Nanobody swaps against a universal stress protein

The target is a universal stress protein from a Cyclobacteriaceae bacterium.

Target sequence: MKAILCAIDLNRASEGVLHAAIELAAEKQTNVIALFAYRLLEHNGEGIAEYRKKTEAAARQEFDELLKRVKADKTGVPVEFITEIGFTADRIDYYVRSNKVSYIVLSRQLAVMMNEQKGLTFTHFINAIKIPVLIVPEEIVETV

Starting nanobody, numbered sequentially along the chain: EVQLVESGGGLVQAGGSLRLSCVASGITLGNNIVAWYRQPPGNERDWVATIFFKRTIYADSVKGRFTVSRDNAKNTLYLQMNSLEPEDTATYYCWDNRGLIWGQGTLVTVSS

This is the structural model for those sequences.
């Protein structure tokens, strides 16, 4: 069974993105791989290993809260959370080439940022991805 | 189009304070990994501080003097700089982990 790959940036608007990925996985009778890709820039105050450890721990904590808010445990859909260093587009390409994923789900904002990262048009990004891509608009997060 | 616009820089005497702002448009900063960097005149860009989720980390040179925060209602990242020293003189930039885009920066000059 090929998984649904959900590229996620772990903000509040990501609830809708993750929810859409879980619903698709339920429909396709498969699981979700939630991918948080992040970049290393030069750090003067901490070693790379410590920065990774702290960043991935914080990301895991935020992902666990997100899962609770979308009530994922009531869906029966398995969800795996993966943190990786790199550009999101490169990590997506890796999973696509591994032939282990059937759909890509991501937010509009993340798609825009990936296009800016590569200096590529969005069309070029979509053409490089050989499987269906679902772009989920984020909810407008109104502040109190 | 995504923009990050820094402001609040200026000339200040040593021991003084400034608060920098970075307003994002075209994206939502939210709880994403965002940071402040600075580039001293004639030198490479140095990391200053990172805020990610509910955690903050600082370069050793600014710990105890600088505080990073964000206001998601205004889609704005802040850097409060206290007890400024001449070596803090630099152009300050904000950064979002998802992109490669740097703004124009805001110049901070700390006089002796």
């Amino acid at each position: 069974m090929k998984a649904i790959l959900c590229a996620i940036d772990l903000n509040r608007a990501s609830e809708g993105v993750l929810h859409a990925a879980i619903e698709l996985a339920a429909e396709k009778q498969t699981n979700v791989i939630a991918l948080f890709a992040y970049r290393l820039l030069e750090h003067n105050g901490e070693g790379i290993a410590e920065y990774r450890k702290k960043t991935e721990a914080a990301a895991r904590q935020e992902f666990d809260e997100l899962l609770k808010r979308v009530k994922a445990d009531k869906t029966g859909v398995p969800v795996e959370f993966i943190t990786e260093i790199g550009f999101t587009a490169d990590r997506i390409d890796y999973y696509v080439r591994s032939n282990k994923v059937s759909y890509i789900v991501l937010s509009r904002q993340l798609a825009v940022m990936m296009n800016e990262q590569k200096g590529l048009t969005f069309t070029h990004f979509i053409n490089a991805i050989k499987i269906p891509v679902l772009i989920v608009p984020e909810e407008i997060v109104e502040t109190v | 189009e995504v923009q990050l616009v820094e402001s609040g820089g200026g000339l200040v005497q040593a021991g003084g304070s400034l608060r920098l702002s970075c307003v994002a448009s075209g994206i939502t900063l939210g709880n994403n990994i965002v940071a402040w960097y600075r580039q001293p005149p004639g030198n490479e860009r140095d990391w200053v501080a990172t805020i990610f989720f509910k955690r903050t980390i600082y370069a050793d040179s600014v710990k105890g003097r600088f505080t990073v925060s964000r206001d998601n209602a205004k889609n704005t990242l802040y850097l409060q700089m206290n007890s400024l020293e001449p070596e803090d003189t630099a152009t300050y930039y904000c950064w979002d982990n998802r992109g490669l885009i740097w703004g124009q920066g805001t110049l901070v000059t700390v006089s002796s």

All structures and binding effects here are computed predictions, not measurements.

Q: Is the nanobody mutant p.Asn31Lys/p.Phe53Leu predicted to be a stronger binder, a weaker binder, or no different?

A: A far weaker binder, by prediction. In the starting design, Phe53 in the CDR2 loop rests against target Leu10, Ala58, Ala59 and Glu62, while Asn31 in CDR1 only grazes the target. The mutant has no reliable bound structure. Losing the ring is a plausible cause, but the two swaps cannot be separated here.

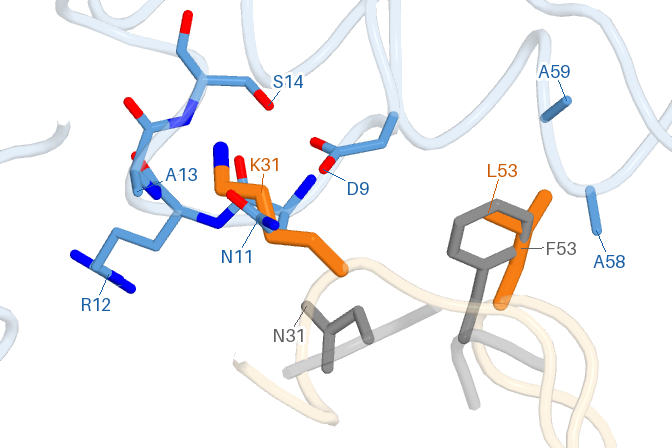
The p.Asn31Lys/p.Phe53Leu swaps are overlaid on the starting pose near target Asn11, Ala58 and Ala59, with old side chains gray, new ones orange and target residues blue. Dashes in these pictures mark polar contacts in a single prediction; the text counts only contacts that most of the models share.

Q: Does p.Phe53Arg give better predicted affinity than the current lead, still the starting design?

A: No, far poorer predicted affinity, with no dependable placement on the target. Arginine could in principle pair with target Glu62, but it probably suits the nonpolar leucine and alanines there much less than a phenyl ring does.

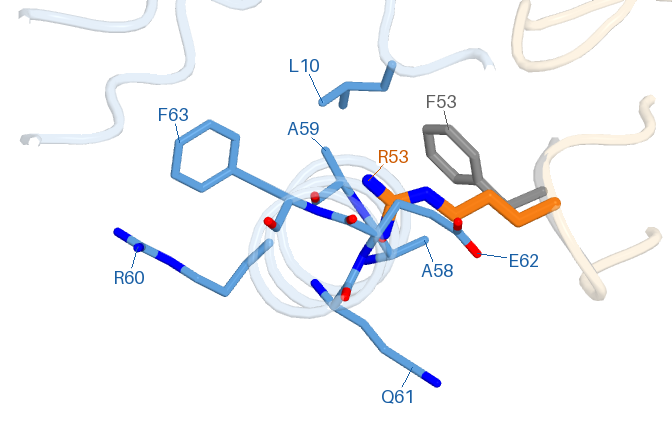
The p.Phe53Arg swap is overlaid near target Leu10, Ala58, Ala59 and Glu62.

Q: Should p.Phe53Lys be expected to bind worse than the current lead?

A: Yes, it is predicted to bind far worse, and no convincing complex emerges. Lysine likewise replaces a flat hydrophobic face with a flexible, charged chain, which suggests that a nearby acid cannot make up for lost packing.

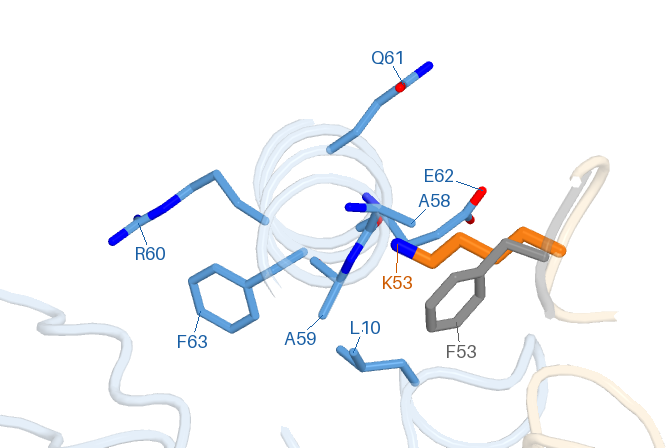
The p.Phe53Lys swap is overlaid beside target Leu10, Ala58, Ala59 and Glu62.

Q: Would p.Gly99Pro be predicted to bind better or worse than the current lead?

A: Much worse in the prediction. Binder Gly99, in CDR3, hydrogen-bonds through its backbone to target Arg39. Proline lacks an amide hydrogen and restricts the loop's shape, and either could explain why the mutant cannot be placed reliably.

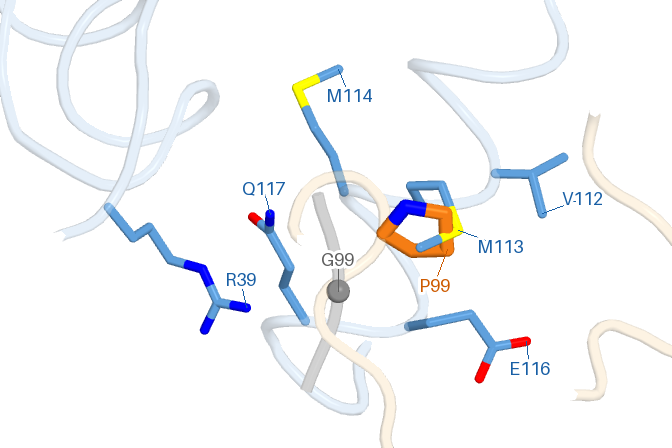
The p.Gly99Pro swap is overlaid near target Arg39, Met113 and Gln117.

Q: Would replacing the current lead with p.Asn97Glu improve predicted binding?

A: No, it is a large predicted setback. Asn97 in CDR3 lies against target Tyr38 and hydrogen-bonds with target Arg39, including its backbone. The mutant's binding mode is uncertain. Glutamate is longer and charged, and its side chain cannot donate a hydrogen bond, so it probably disrupts this pairing.

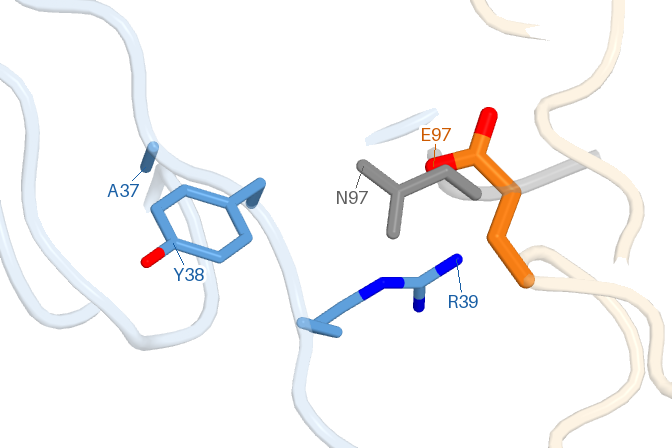
The p.Asn97Glu swap appears with target Ala37, Tyr38 and Arg39.

Q: Is predicted binding gained or reduced with p.Ile33Met?

A: Predicted binding is gained, and this mutant becomes the current lead. Ile33 in CDR1 touches target Phe36 and Tyr38, whereas the longer, unbranched methionine meets Tyr51 and Thr55 on a target helix.

The whole nanobody shifts. Its Trp47 gains contact with target Glu50 and Tyr51, and its Phe52 trades target Thr55 for Leu10. Binder Val2 leaves target Met113, and binder Thr28 loses a hydrogen bond to target Gln109. The benefit may come from this new seating as much as from methionine itself.

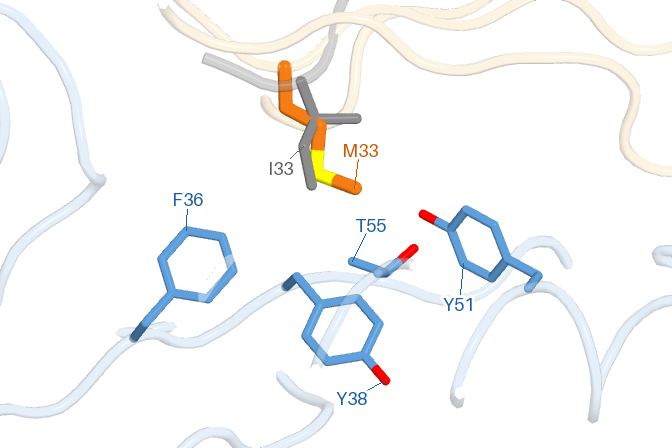
The p.Ile33Met swap appears with target Phe36, Tyr38, Tyr51 and Thr55.

Q: With Met33 in place, does p.Phe53Arg make predicted binding stronger, weaker, or no different?

A: Predicted binding is far weaker. Binder Phe53 now lies against target Asn11 and Glu62, yet arginine again leaves no trustworthy complex. Even among these more polar neighbours, the ring's shape seems more useful than a positive charge.

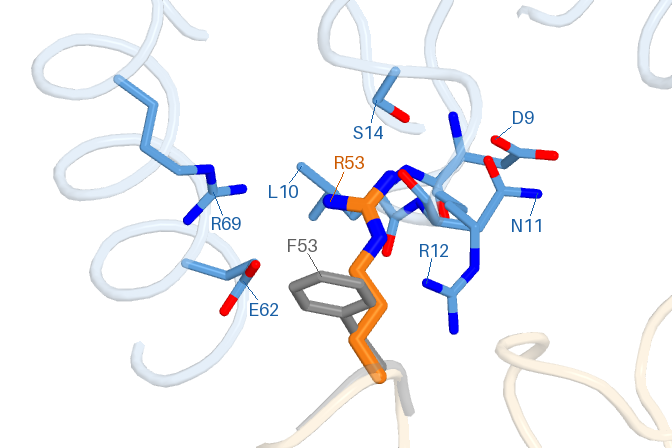
The p.Phe53Arg swap is overlaid near target Asn11, Arg12 and Glu62.

Q: Does p.Asn97Arg give better computed affinity than the current lead has?

A: No, much poorer computed affinity. Binder Asn97 still hydrogen-bonds to the backbone of target Arg39 in the lead, while the mutant finds no clear seat. With both glutamate and arginine faring badly, the site probably needs a short, neutral side chain.

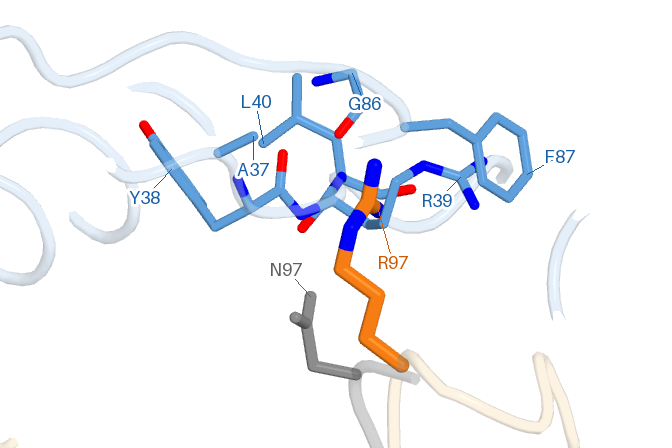
The p.Asn97Arg swap is overlaid near target Tyr38, Arg39 and Phe87.

Q: Is p.Phe52His expected to bind worse than the current lead?

A: Yes, far worse by prediction. Phe52 in CDR2 covers target Leu10, Ala58 and Ala59, and the mutant yields no reliable structure with the target. Histidine keeps an aromatic ring, but one that is probably too small or polar for this greasy patch.

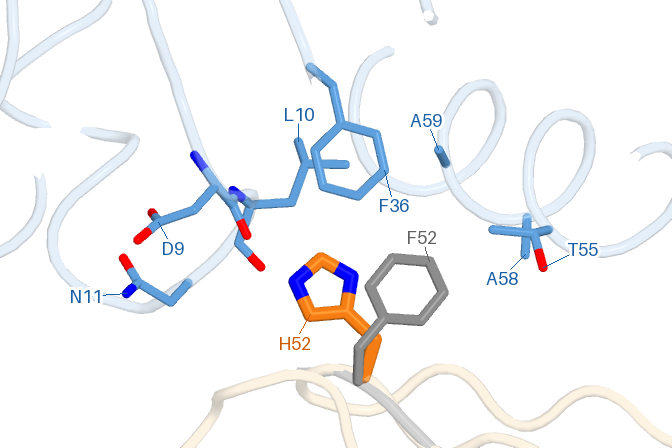
The p.Phe52His swap is overlaid near target Leu10, Ala58 and Ala59.

Q: Would modelled binding be better or worse with p.Ile57Phe?

A: Modelled binding is much worse. Ile57 in CDR2 fits against Lys54 and Thr55 on the target helix. Phenylalanine is also hydrophobic, so its bulk may be the trouble, although the mutant's position is too uncertain to show a clash.

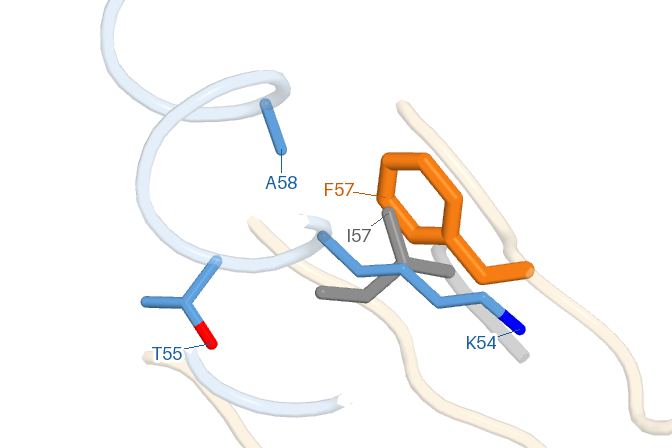
The p.Ile57Phe swap appears with target Lys54, Thr55 and Ala58.

Q: Would moving to p.Tyr58Ile improve predicted binding?

A: No, it is predicted to be a lateral change, and the lead stays. Binder residue 58, in CDR2, hydrogen-bonds to target Lys54 before and after. That bond uses the binder's backbone, which likely explains why the ring is dispensable.

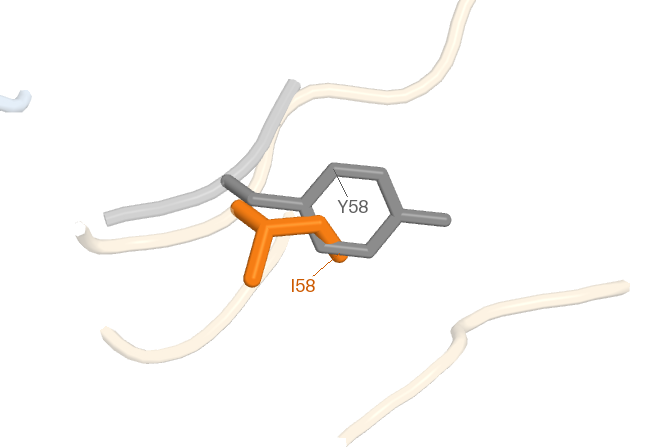
The p.Tyr58Ile swap is shown with no target residue close enough to draw.

Q: Is computed binding gained or reduced with p.Asn31Met/p.Arg55Lys?

A: Neither; computed binding is about unchanged, and the pair is not kept. Binder Met31 retains contact with target Asn11 and adds Gln109. In CDR2, Lys55 still touches target Ala58 and Gln61 but lacks arginine's hydrogen bond to Gln61 and salt bridges to Glu62 and Glu65. Hydrogen bonds from binder Asn32 to target Asn11 and from binder Arg98 to target Gln117 also disappear. Either these polar links contribute little or methionine offsets their loss.

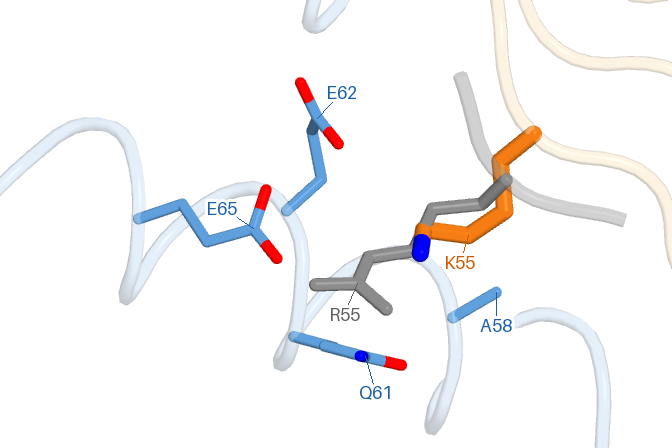
The p.Arg55Lys swap appears with target Ala58, Gln61, Glu62 and Glu65.

Q: Which prediction fits p.Tyr58Glu: stronger binder, weaker binder, or no change?

A: Essentially no predicted change, so binder Tyr58 stays. The backbone hydrogen bond to target Lys54 survives, and the added charge makes no salt bridge. Aromatic, aliphatic and acidic side chains all appear acceptable here.

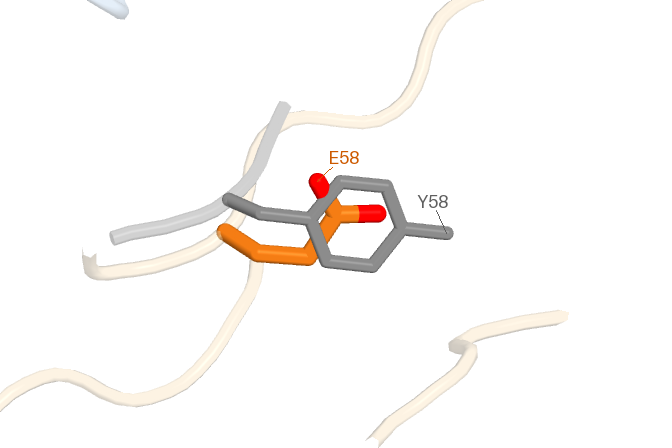
The p.Tyr58Glu swap is shown with no target residue within drawing distance.

Q: Does p.Phe53Ser/p.Ile57Phe give better predicted affinity than the current lead?

A: No, far poorer predicted affinity, with no credible bound arrangement. Serine removes the ring that meets target Asn11 and Glu62, while phenylalanine adds bulk beside target Lys54 and Thr55. Because p.Ile57Phe is already very damaging alone, serine's share is unknown.

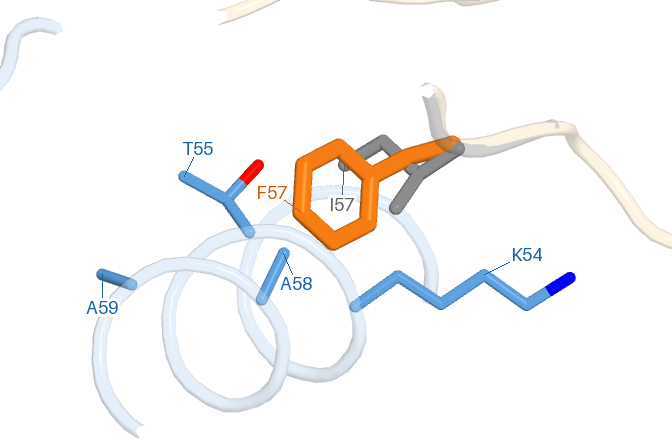
The p.Ile57Phe swap is overlaid near target Lys54, Thr55, Ala58 and Ala59.

Q: Should we expect p.Phe52Gln to bind worse than the current lead?

A: Yes, it is expected to bind far worse, and its placement is unresolved. Like histidine, glutamine brings polarity to target Leu10, Ala58 and Ala59, supporting the inference that this patch needs a large hydrophobic partner.

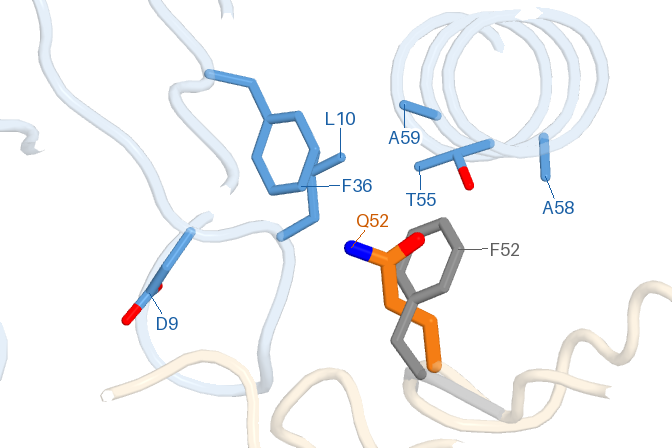
The p.Phe52Gln swap is overlaid beside target Leu10, Ala58 and Ala59.

Q: Would p.Asn31Thr be predicted to bind better or worse than the current lead?

A: It is predicted to bind better and becomes the current lead, with Met33 retained. Binder Asn31 touches target Asn11, whereas Thr31 touches target Gln109. Binder Asn32 loses its hydrogen bond to Asn11, while framework Asp46 gains contact with target Gly45 and a hydrogen bond to the backbone of target Gly47. The compact, branched threonine may help by adjusting how CDR1 and the rest of the nanobody settle.

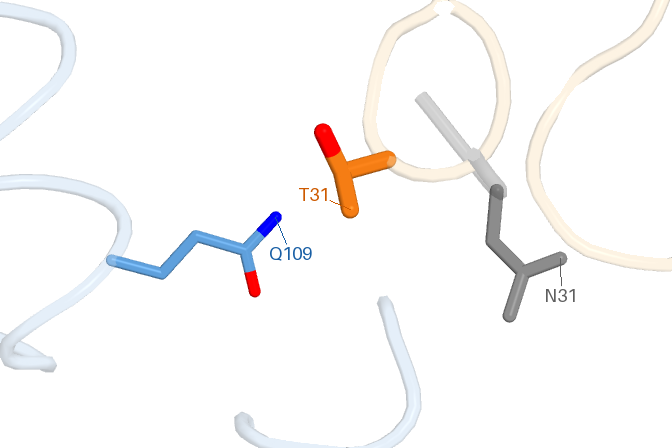
The p.Asn31Thr swap appears beside target Gln109, with the earlier binder overlaid on the new pose.

Q: Would exchanging the current lead for p.Asn32Arg/p.Arg98Trp improve predicted binding?

A: Yes, it is a predicted improvement, and both swaps join the current lead. In CDR3, Arg98 lies against target Met113, while Trp98 spreads across target Asp9, Leu110 and Met113. Binder Asn97 also gains a hydrogen bond to target Tyr51. Residue 32 in CDR1 only brushes Met113 in either form. The broad indole ring plausibly suits leucine and methionine, but neither swap is tested alone, so the credit belongs to the pair.

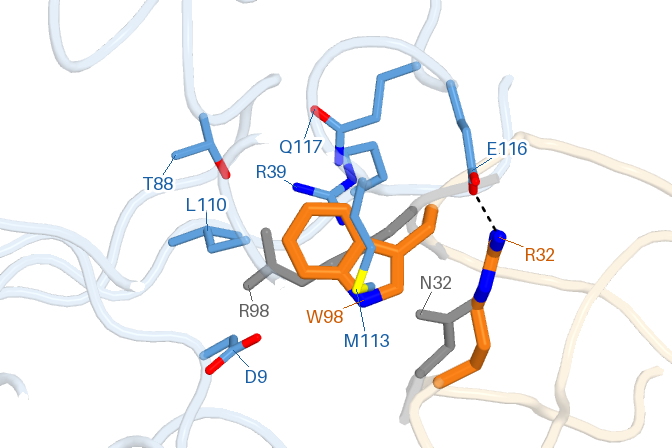
The p.Asn32Arg/p.Arg98Trp swaps appear with target Asp9, Leu110 and Met113.

Q: Is modelled binding gained or reduced with p.Trp98Tyr?

A: Neither; modelled binding is about the same, and binder Trp98 stays. Tyrosine keeps contact with target Met113 but not Asp9 or Leu110. Those extra contacts therefore seem dispensable, and an aromatic ring against Met113 may be enough.

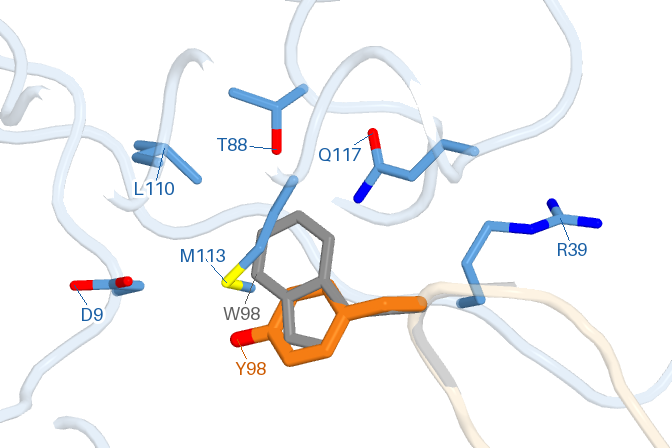
The p.Trp98Tyr swap appears with target Asp9, Leu110 and Met113.

The best design overall is p.Asn31Thr/p.Asn32Arg/p.Ile33Met/p.Arg98Trp. It is predicted to bind far better than the starting nanobody, and its interface is modelled with confidence.

Final sequence: EVQLVESGGGLVQAGGSLRLSCVASGITLGTRMVAWYRQPPGNERDWVATIFFKRTIYADSVKGRFTVSRDNAKNTLYLQMNSLEPEDTATYYCWDNWGLIWGQGTLVTVSS

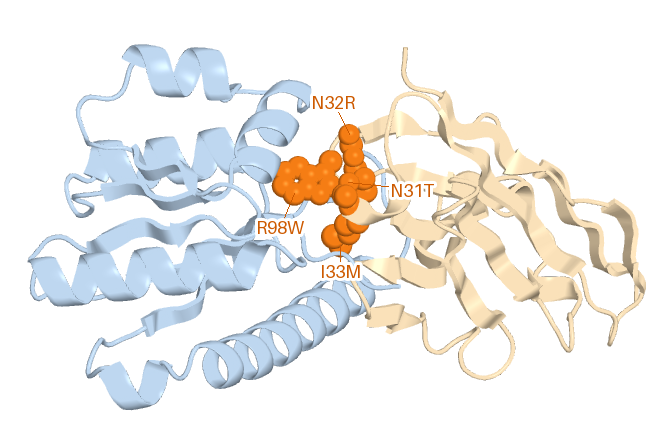
The whole final complex shows the target in pale blue and the binder in pale orange, with side chains that differ from the start as orange spheres.

Against this target, the predictions favor a closely fitted hydrophobic face on the binder: Phe52 over target Leu10, Ala58 and Ala59, Phe53 beside target Asn11 and Glu62, and Met33 and Ile57 along the target helix bearing Tyr51, Lys54 and Thr55. In CDR3 they favor a short, neutral Asn97 at the backbone of target Arg39, and tryptophan or tyrosine at 98 against target Met113, both seen only alongside binder Arg32. Threonine is preferred to asparagine at binder position 31. Binder Trp47 on the target helix, and binder Trp95 and Trp102 against target Leu41, add packing whose importance is untested.

Binder position 58 tolerates varied side chains, and the value of binder Arg55's salt bridges remains unsettled. On the binder, the predictions argue against polar residues at 52, positive charge at 53, a bulky ring at 57, longer charged side chains at 97 and proline at 99.